The starting design is a 118-residue nanobody that sits with all three of its CDR loops against a largely helical face of its target, a TrfB transcriptional repressor domain-containing protein from Methylomonas. The structures and binding effects here may be plausible, but all are computed rather than measured.

Target: MPAKRRLTEREFASVRPLLRISPERQDAAYAVLVANESYTTVAAQYGCSRQSIGDAVNSVWDTYQKVLASQAAEDDSLIPPGWERVTLVAPTEIISAFRNVINAFRHESEKSGH

Starting nanobody: QVQLVQSGGGLVQAGGSLRLSCAASVRNFIILRLGWYRQAPGKQRELVADISLAGNTKYADSGKGRFTISRDNAKNTVYLQMNRLKPEDTAVYYCHARFYPYNPPDAWGQGTQVTVSS

This is the structural model for those sequences.
Amino acid sequence: MPAKRRLTEREFASVRPLLRISPERQDAAYAVLVANESYTTVAAQYGCSRQSIGDAVNSVWDTYQKVLASQAAEDDSLIPPGWERVTLVAPTEIISAFRNVINAFRHESEKSGH
Amino acid sequence: QVQLVQSGGGLVQAGGSLRLSCAASVRNFIILRLGWYRQAPGKQRELVADISLAGNTKYADSGKGRFTISRDNAKNTVYLQMNRLKPEDTAVYYCHARFYPYNPPDAWGQGTQVTVSS
């Protein structure tokens, strides 16, 4: 089974101003994506079909993917020559060590006056 | 079952501010639609402000621009910030919670008196 699509409250908030679906549809999508309610429960509570809930969820999800793509494009325009942006999933201690290495390299570059 | 406990009311001079709080005893606060209503003597209870689970807000005209509803899902609490208070804002204020628009039960707080002196 593919991984269940979920958003945090912060992630949902980031897309909410961009959503073109009704406030009621936004609430339904929130219940599924953020609150992890089943499609069946949300459909019953909002008096609409599971397909309508799925459409709302897809609309929010697709908007979030567009936000991610837009942020990546903006970040790429600000990336210095010879640098790149990557996204990693790793143990916290590895991430911390990586950040320390990058910060040290950046500090050396600033001293050199490039 | 949702139990709502209110705080923050009182007496204030016109032009002043008050912040009302309402803490909810519920396991799944983030799916609640929350609101504030008020009732002046001899009048029907009326909506003041409403906030949905997704964060969409609605305000009655009487308080629009002066009142702000907000929620803190980490504290299971809804707030009403009331600025530039007028004597006509004097009323008992009630917080309100419901699950989903088509399947309450709703719950009401105990009420808190707000008195605005001229």

Numbering runs sequentially along each chain, without an antibody scheme. In CDR2, S52, L53 and A54 gather around target D27, which also forms a salt bridge with binder R33. CDR1 reaches target V34, A35 and E37, while CDR3 rests against target Q45 and Y46.

Should we expect L53M to boost binding?

Prediction: No, expect a decline. Binder L53 lies against target D27 and Y30, and its branched shape may fit there better than flexible methionine. The variant has no reliable pose to confirm this.

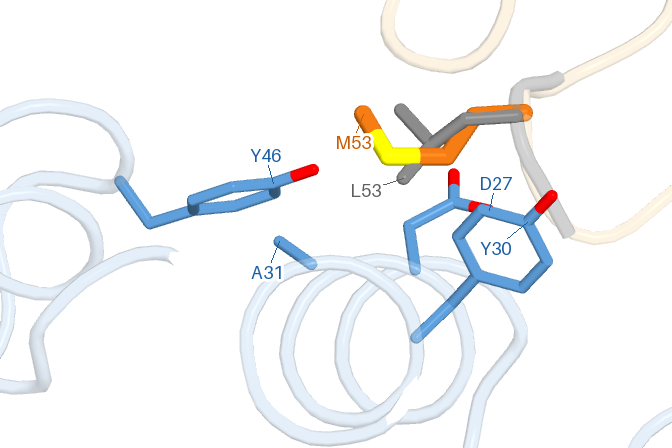
L53M beside target D27, Y30, A31 and Y46, with the old side chain gray, the new one orange and target residues blue. In every panel, a dashed line is a polar contact in that particular model; the discussion ignores those that don't recur across predictions.

Does the A54K variant bind more tightly than the starting design?

Prediction: No, less tightly. Binder A54 nestles among target F12, D27 and Y30, hydrogen-bonding to D27 through its backbone. The variant's placement is uncertain, but lysine is probably too long for that space.

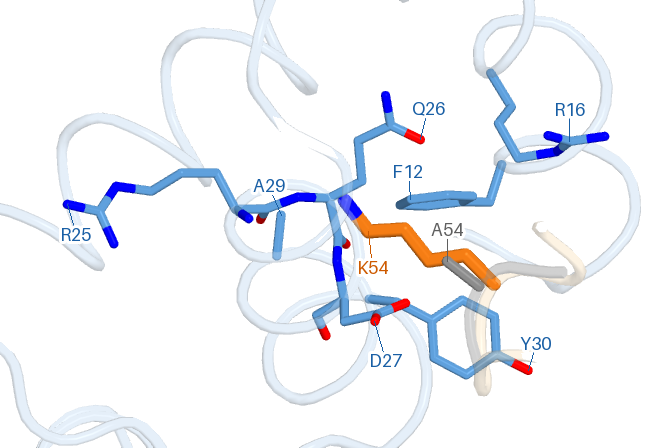
A54K overlaid on the earlier pose, near target F12, D27 and Y30.

Would swapping the starting design for Y102V improve our hit?

Prediction: Yes, an improvement. In CDR3, tyrosine contacts target Y46. Valine keeps that contact and adds target Q45, including a backbone-to-backbone hydrogen bond, perhaps because a smaller side chain lets the loop approach. Y102V becomes the current lead.

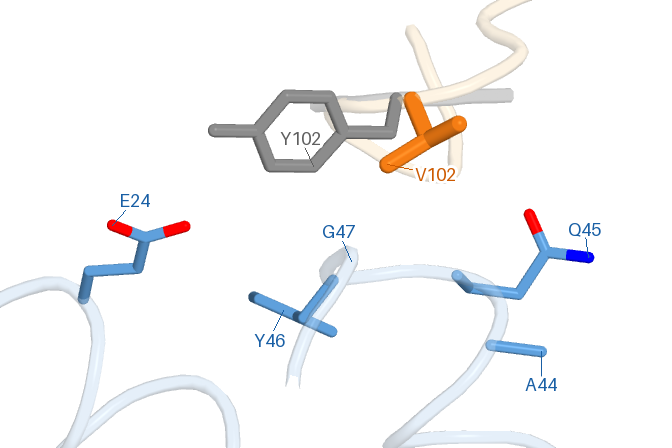
Y102V with target Q45, Y46 and G47.

Is R33K with G55Y likely to boost binding?

Prediction: No, expect little change. Binder Y55 leans on target R16, which glycine only grazes, but K33 loses the salt bridge to target D27. A gain and a loss may cancel, and neither mutation is kept.

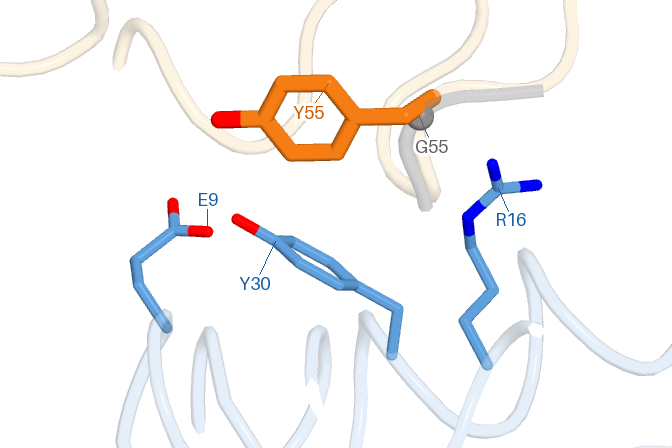
G55Y with target E9, R16 and Y30.

Does G55Y with P105E bind more tightly than the current lead?

Prediction: Yes, more tightly. The tyrosine again meets target R16, this time with binder R33 retained. CDR3 position 105 makes no lasting contact before or after, so G55Y is the likelier contributor, though it is not isolated. Both carry forward.

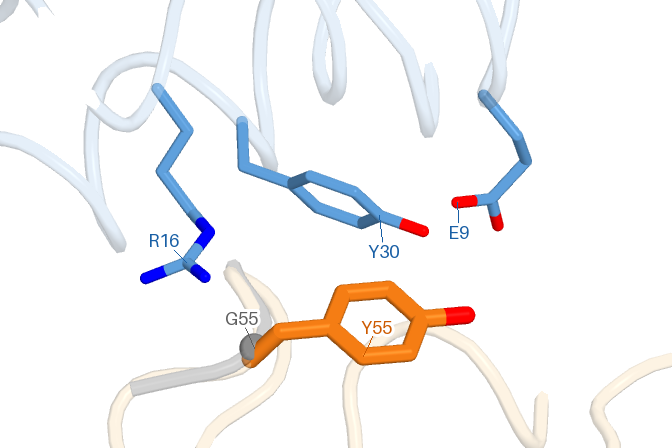
G55Y among target E9, R16 and Y30.

Would adding N28T and I30T improve our hit?

Prediction: Yes, an improvement. These CDR1 mutations give up a hydrogen bond to target E37 and contact with target A35, and T30 only brushes target Q45. Between them, however, binder F29 now settles against target A31 and E37 and forms a backbone hydrogen bond to Q45. A rearranged loop may outweigh the losses, which include binder N73's bond to target E9. Both join the current lead.

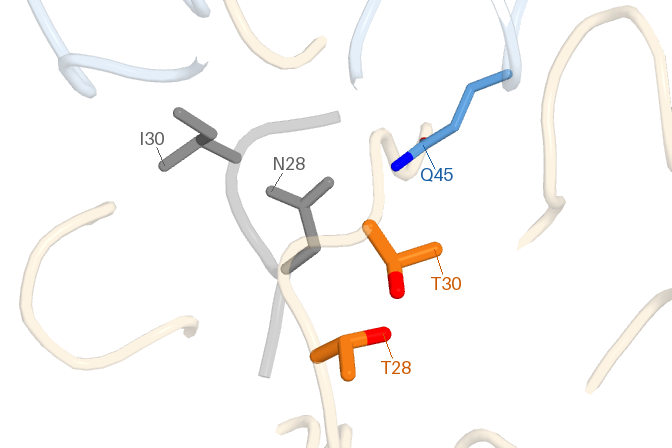
N28T and I30T near target Q45, with the old binder overlaid on the new pose.

Should we expect T30N with S52V to strengthen binding?

Prediction: No, expect a steep decline. Valine lacks the hydroxyl that lets binder S52 hydrogen-bond to target D27, whereas T30 has little contact to lose. With no dependable pose, either mutation could be responsible.

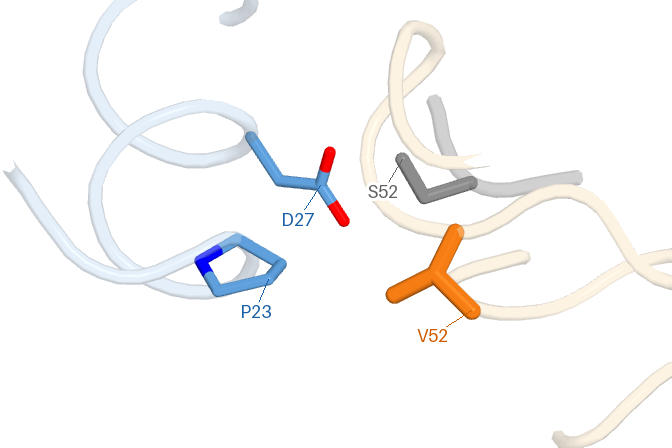
S52V overlaid on the earlier pose, near target P23 and D27.

Does F29E with A54M bind more tightly than the current lead?

Prediction: No, far less tightly. No convincing pose emerges. Glutamate would put a negative charge near target E37 in place of a ring, and methionine may crowd alanine's niche among target F12, Q26 and D27.

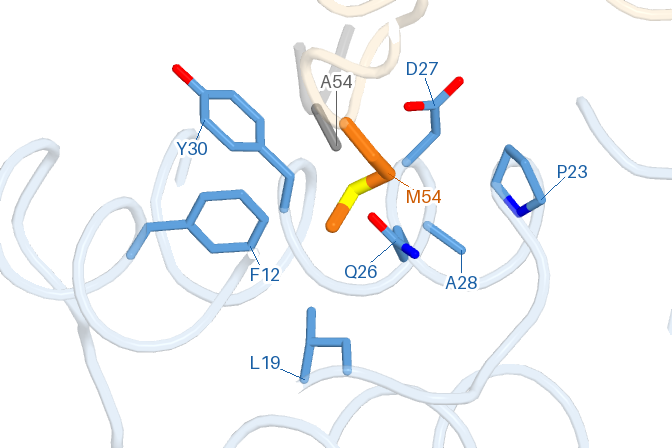
A54M overlaid on the earlier pose, near target F12, Q26 and D27.

Would swapping the current lead for L32K improve our hit?

Prediction: No, it's a lateral change. Lysine gives a previously unengaged CDR1 position a salt bridge to target E24, and binder R27 gains one to target E37. But binder F29 and I31 lose their backbone bonds to target Q45, possibly offsetting the gains. The lead stands.

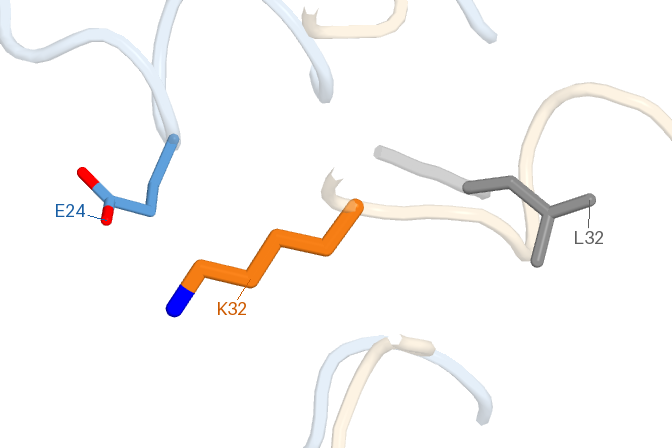
L32K with target E24.

Are A54H and P101Y together likely to boost binding?

Prediction: No, expect a large drop. Both put rings where compact residues meet the target, A54 by target D27 and P101 by target Y46. Crowding is plausible, though the variant cannot be placed reliably.

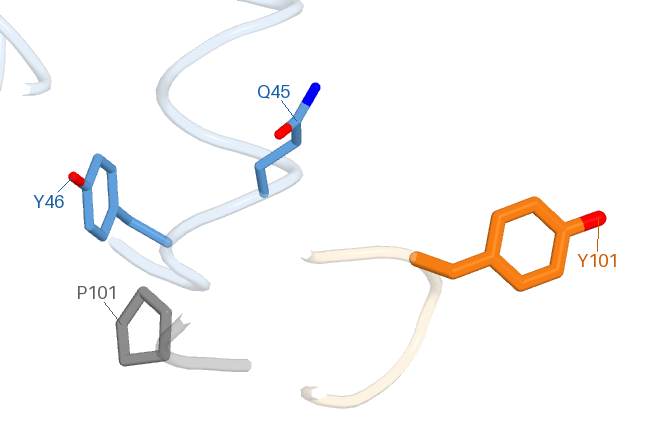
P101Y overlaid on the earlier pose, near target Q45 and Y46.

Does Y55N with Y100L bind more tightly than the current lead?

Prediction: No, much less tightly. In the lead, binder Y55 hydrogen-bonds to target E9 and Y30, and binder Y100 to target E24. The new pose is uncertain, but asparagine has less reach and leucine has no hydroxyl.

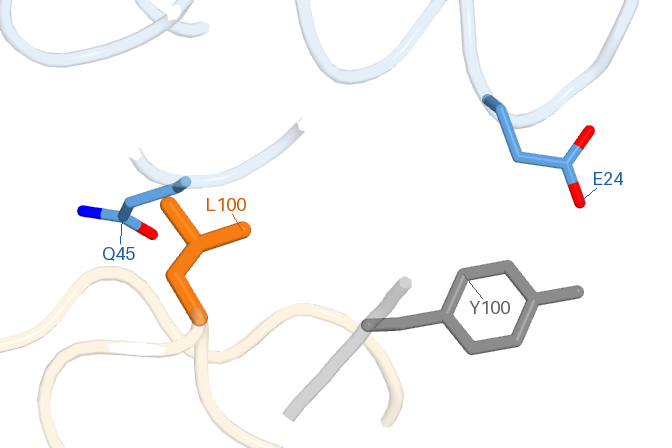
Y100L overlaid on the earlier pose, near target E24 and Q45.

Would switching to F29S improve our hit?

Prediction: No, a major setback. Phenylalanine covers target A31, A35 and E37, while serine only skims the last two. Binder F29 and I31 both lose their backbone bonds to target Q45. This single mutation suggests that the ring anchors the surrounding loop.

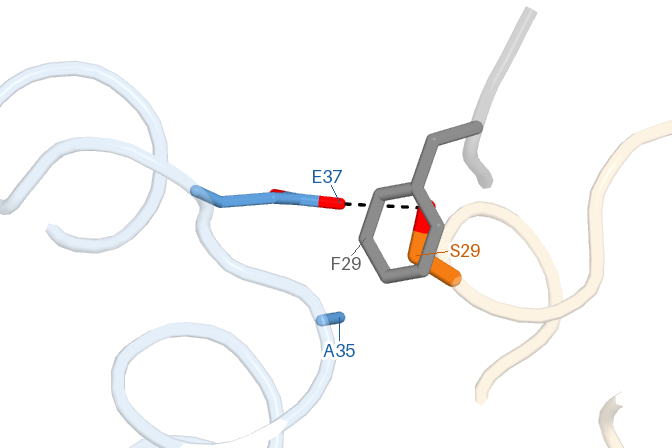
F29S near target A35 and E37, with the old binder overlaid on the new pose.

Should we expect Y55F with N56A to boost binding?

Prediction: No, expect a sharp decline. Binder F55 still touches target E9 and Y30 but cannot hydrogen-bond to them. A56 gives up asparagine's bond to target Q26 and its contact with P23. These polar groups seem valuable, though their effects cannot be separated.

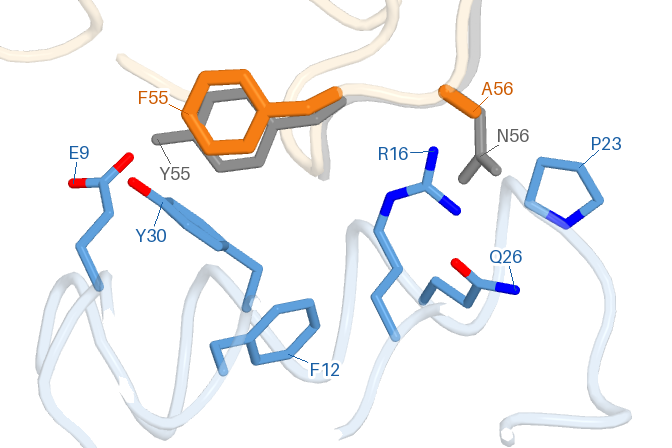
Y55F and N56A with target E9, R16, P23, Q26 and Y30.

Does T30N alone bind more tightly than the current lead?

Prediction: No, less tightly. Asparagine makes more contact with target Q45 than threonine does, yet the backbone bonds from binder F29 and I31 to Q45 disappear, which may contribute. The steeper fall when S52V accompanies it suggests that losing the serine has its own cost.

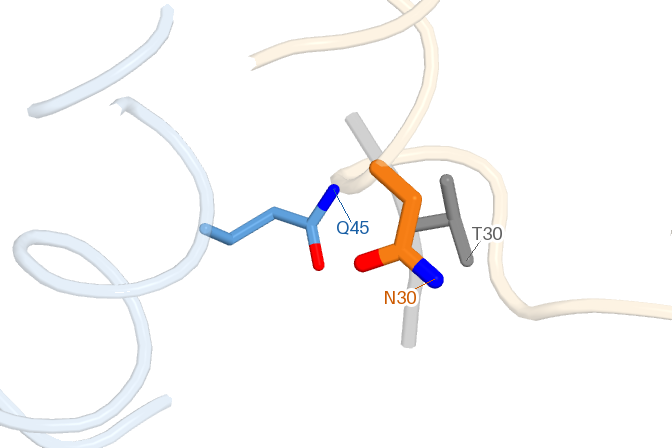
T30N with target Q45.

Would adopting A54G and Y55N improve our hit?

Prediction: No, a large setback. Glycine removes the methyl group near target F12 and may loosen CDR2, while asparagine probably cannot span target E9, R16 and Y30 as tyrosine does. There is no trustworthy pose to check either idea.

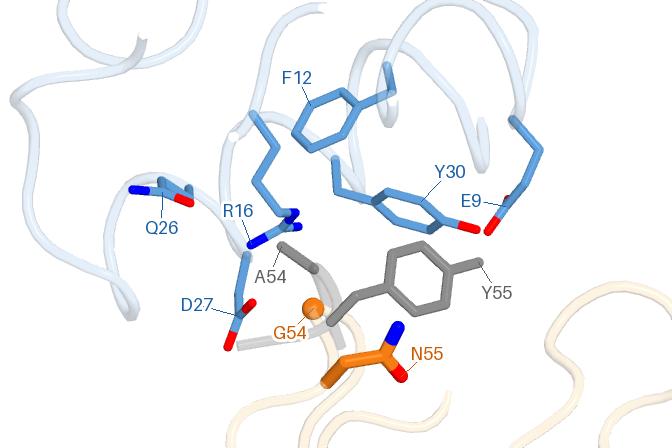
A54G and Y55N with target E9, F12, R16, D27 and Y30.

Is F29K with R33M likely to strengthen binding?

Prediction: No, expect a big decline. Binder K29 hardly reaches target A35 and E37, and binder I31 loses its bond to target Q45. Binder R33 has only a glancing contact with target P23 to lose, so the missing ring is the likelier cause, as with F29S.

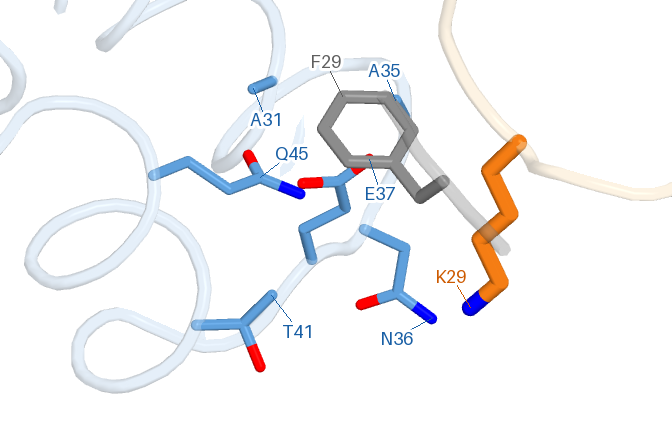
F29K with target A31, A35, E37 and Q45.

Does Y55L with Y100V bind more tightly than the current lead?

Prediction: No, far less tightly. Binder L55 only grazes target E9 and R16, and V100 contacts target Q45 and Y46 instead of E24. Both tyrosines' hydrogen bonds vanish, as do CDR1's backbone bonds to Q45. Nonpolar contact seems a poor substitute.

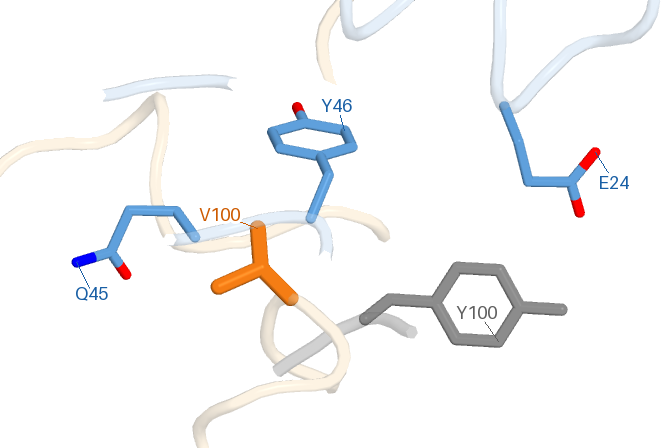
Y100V with target E24, Q45 and Y46.

The best design overall carries N28T, I30T, G55Y, Y102V and P105E, and is predicted to bind far better than the start, with a confidently modelled interface.

Final nanobody: QVQLVQSGGGLVQAGGSLRLSCAASVRTFTILRLGWYRQAPGKQRELVADISLAYNTKYADSGKGRFTISRDNAKNTVYLQMNRLKPEDTAVYYCHARFYPVNPEDAWGQGTQVTVSS

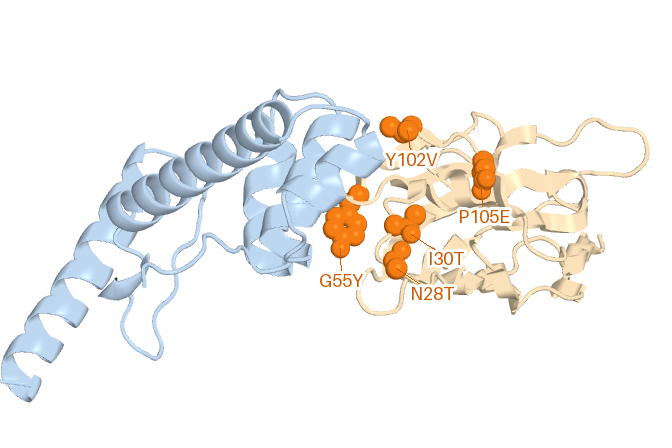
The final complex, with the target pale blue, the binder pale orange and side chains that differ from the start as orange spheres.

So what does this target want? The predictions favor a CDR2 fitted closely around target D27 and Y30: a small hydrogen-bonding serine at 52, leucine at 53 and alanine at 54, where every replacement tried, alone or paired, fares worse. Tyrosine at 55 offers both a ring for target R16 and a hydroxyl for target E9 and Y30. Binder N56 and Y100 add hydrogen bonds to target Q26 and E24, although the evidence for these three positions comes from paired mutations.

In CDR1, the predictions favor an aromatic F29 against target A31, A35 and E37, flanked by threonines. In CDR3, compact P101 and V102 suit the surface around target Q45 and Y46. The results argue against bulk at binder position 54, small polar or charged residues at 29, and stripping the hydrogen-bonding groups from CDR2. Even new salt bridges bring no predicted gain in a variant that gives up CDR1's backbone bonds to target Q45.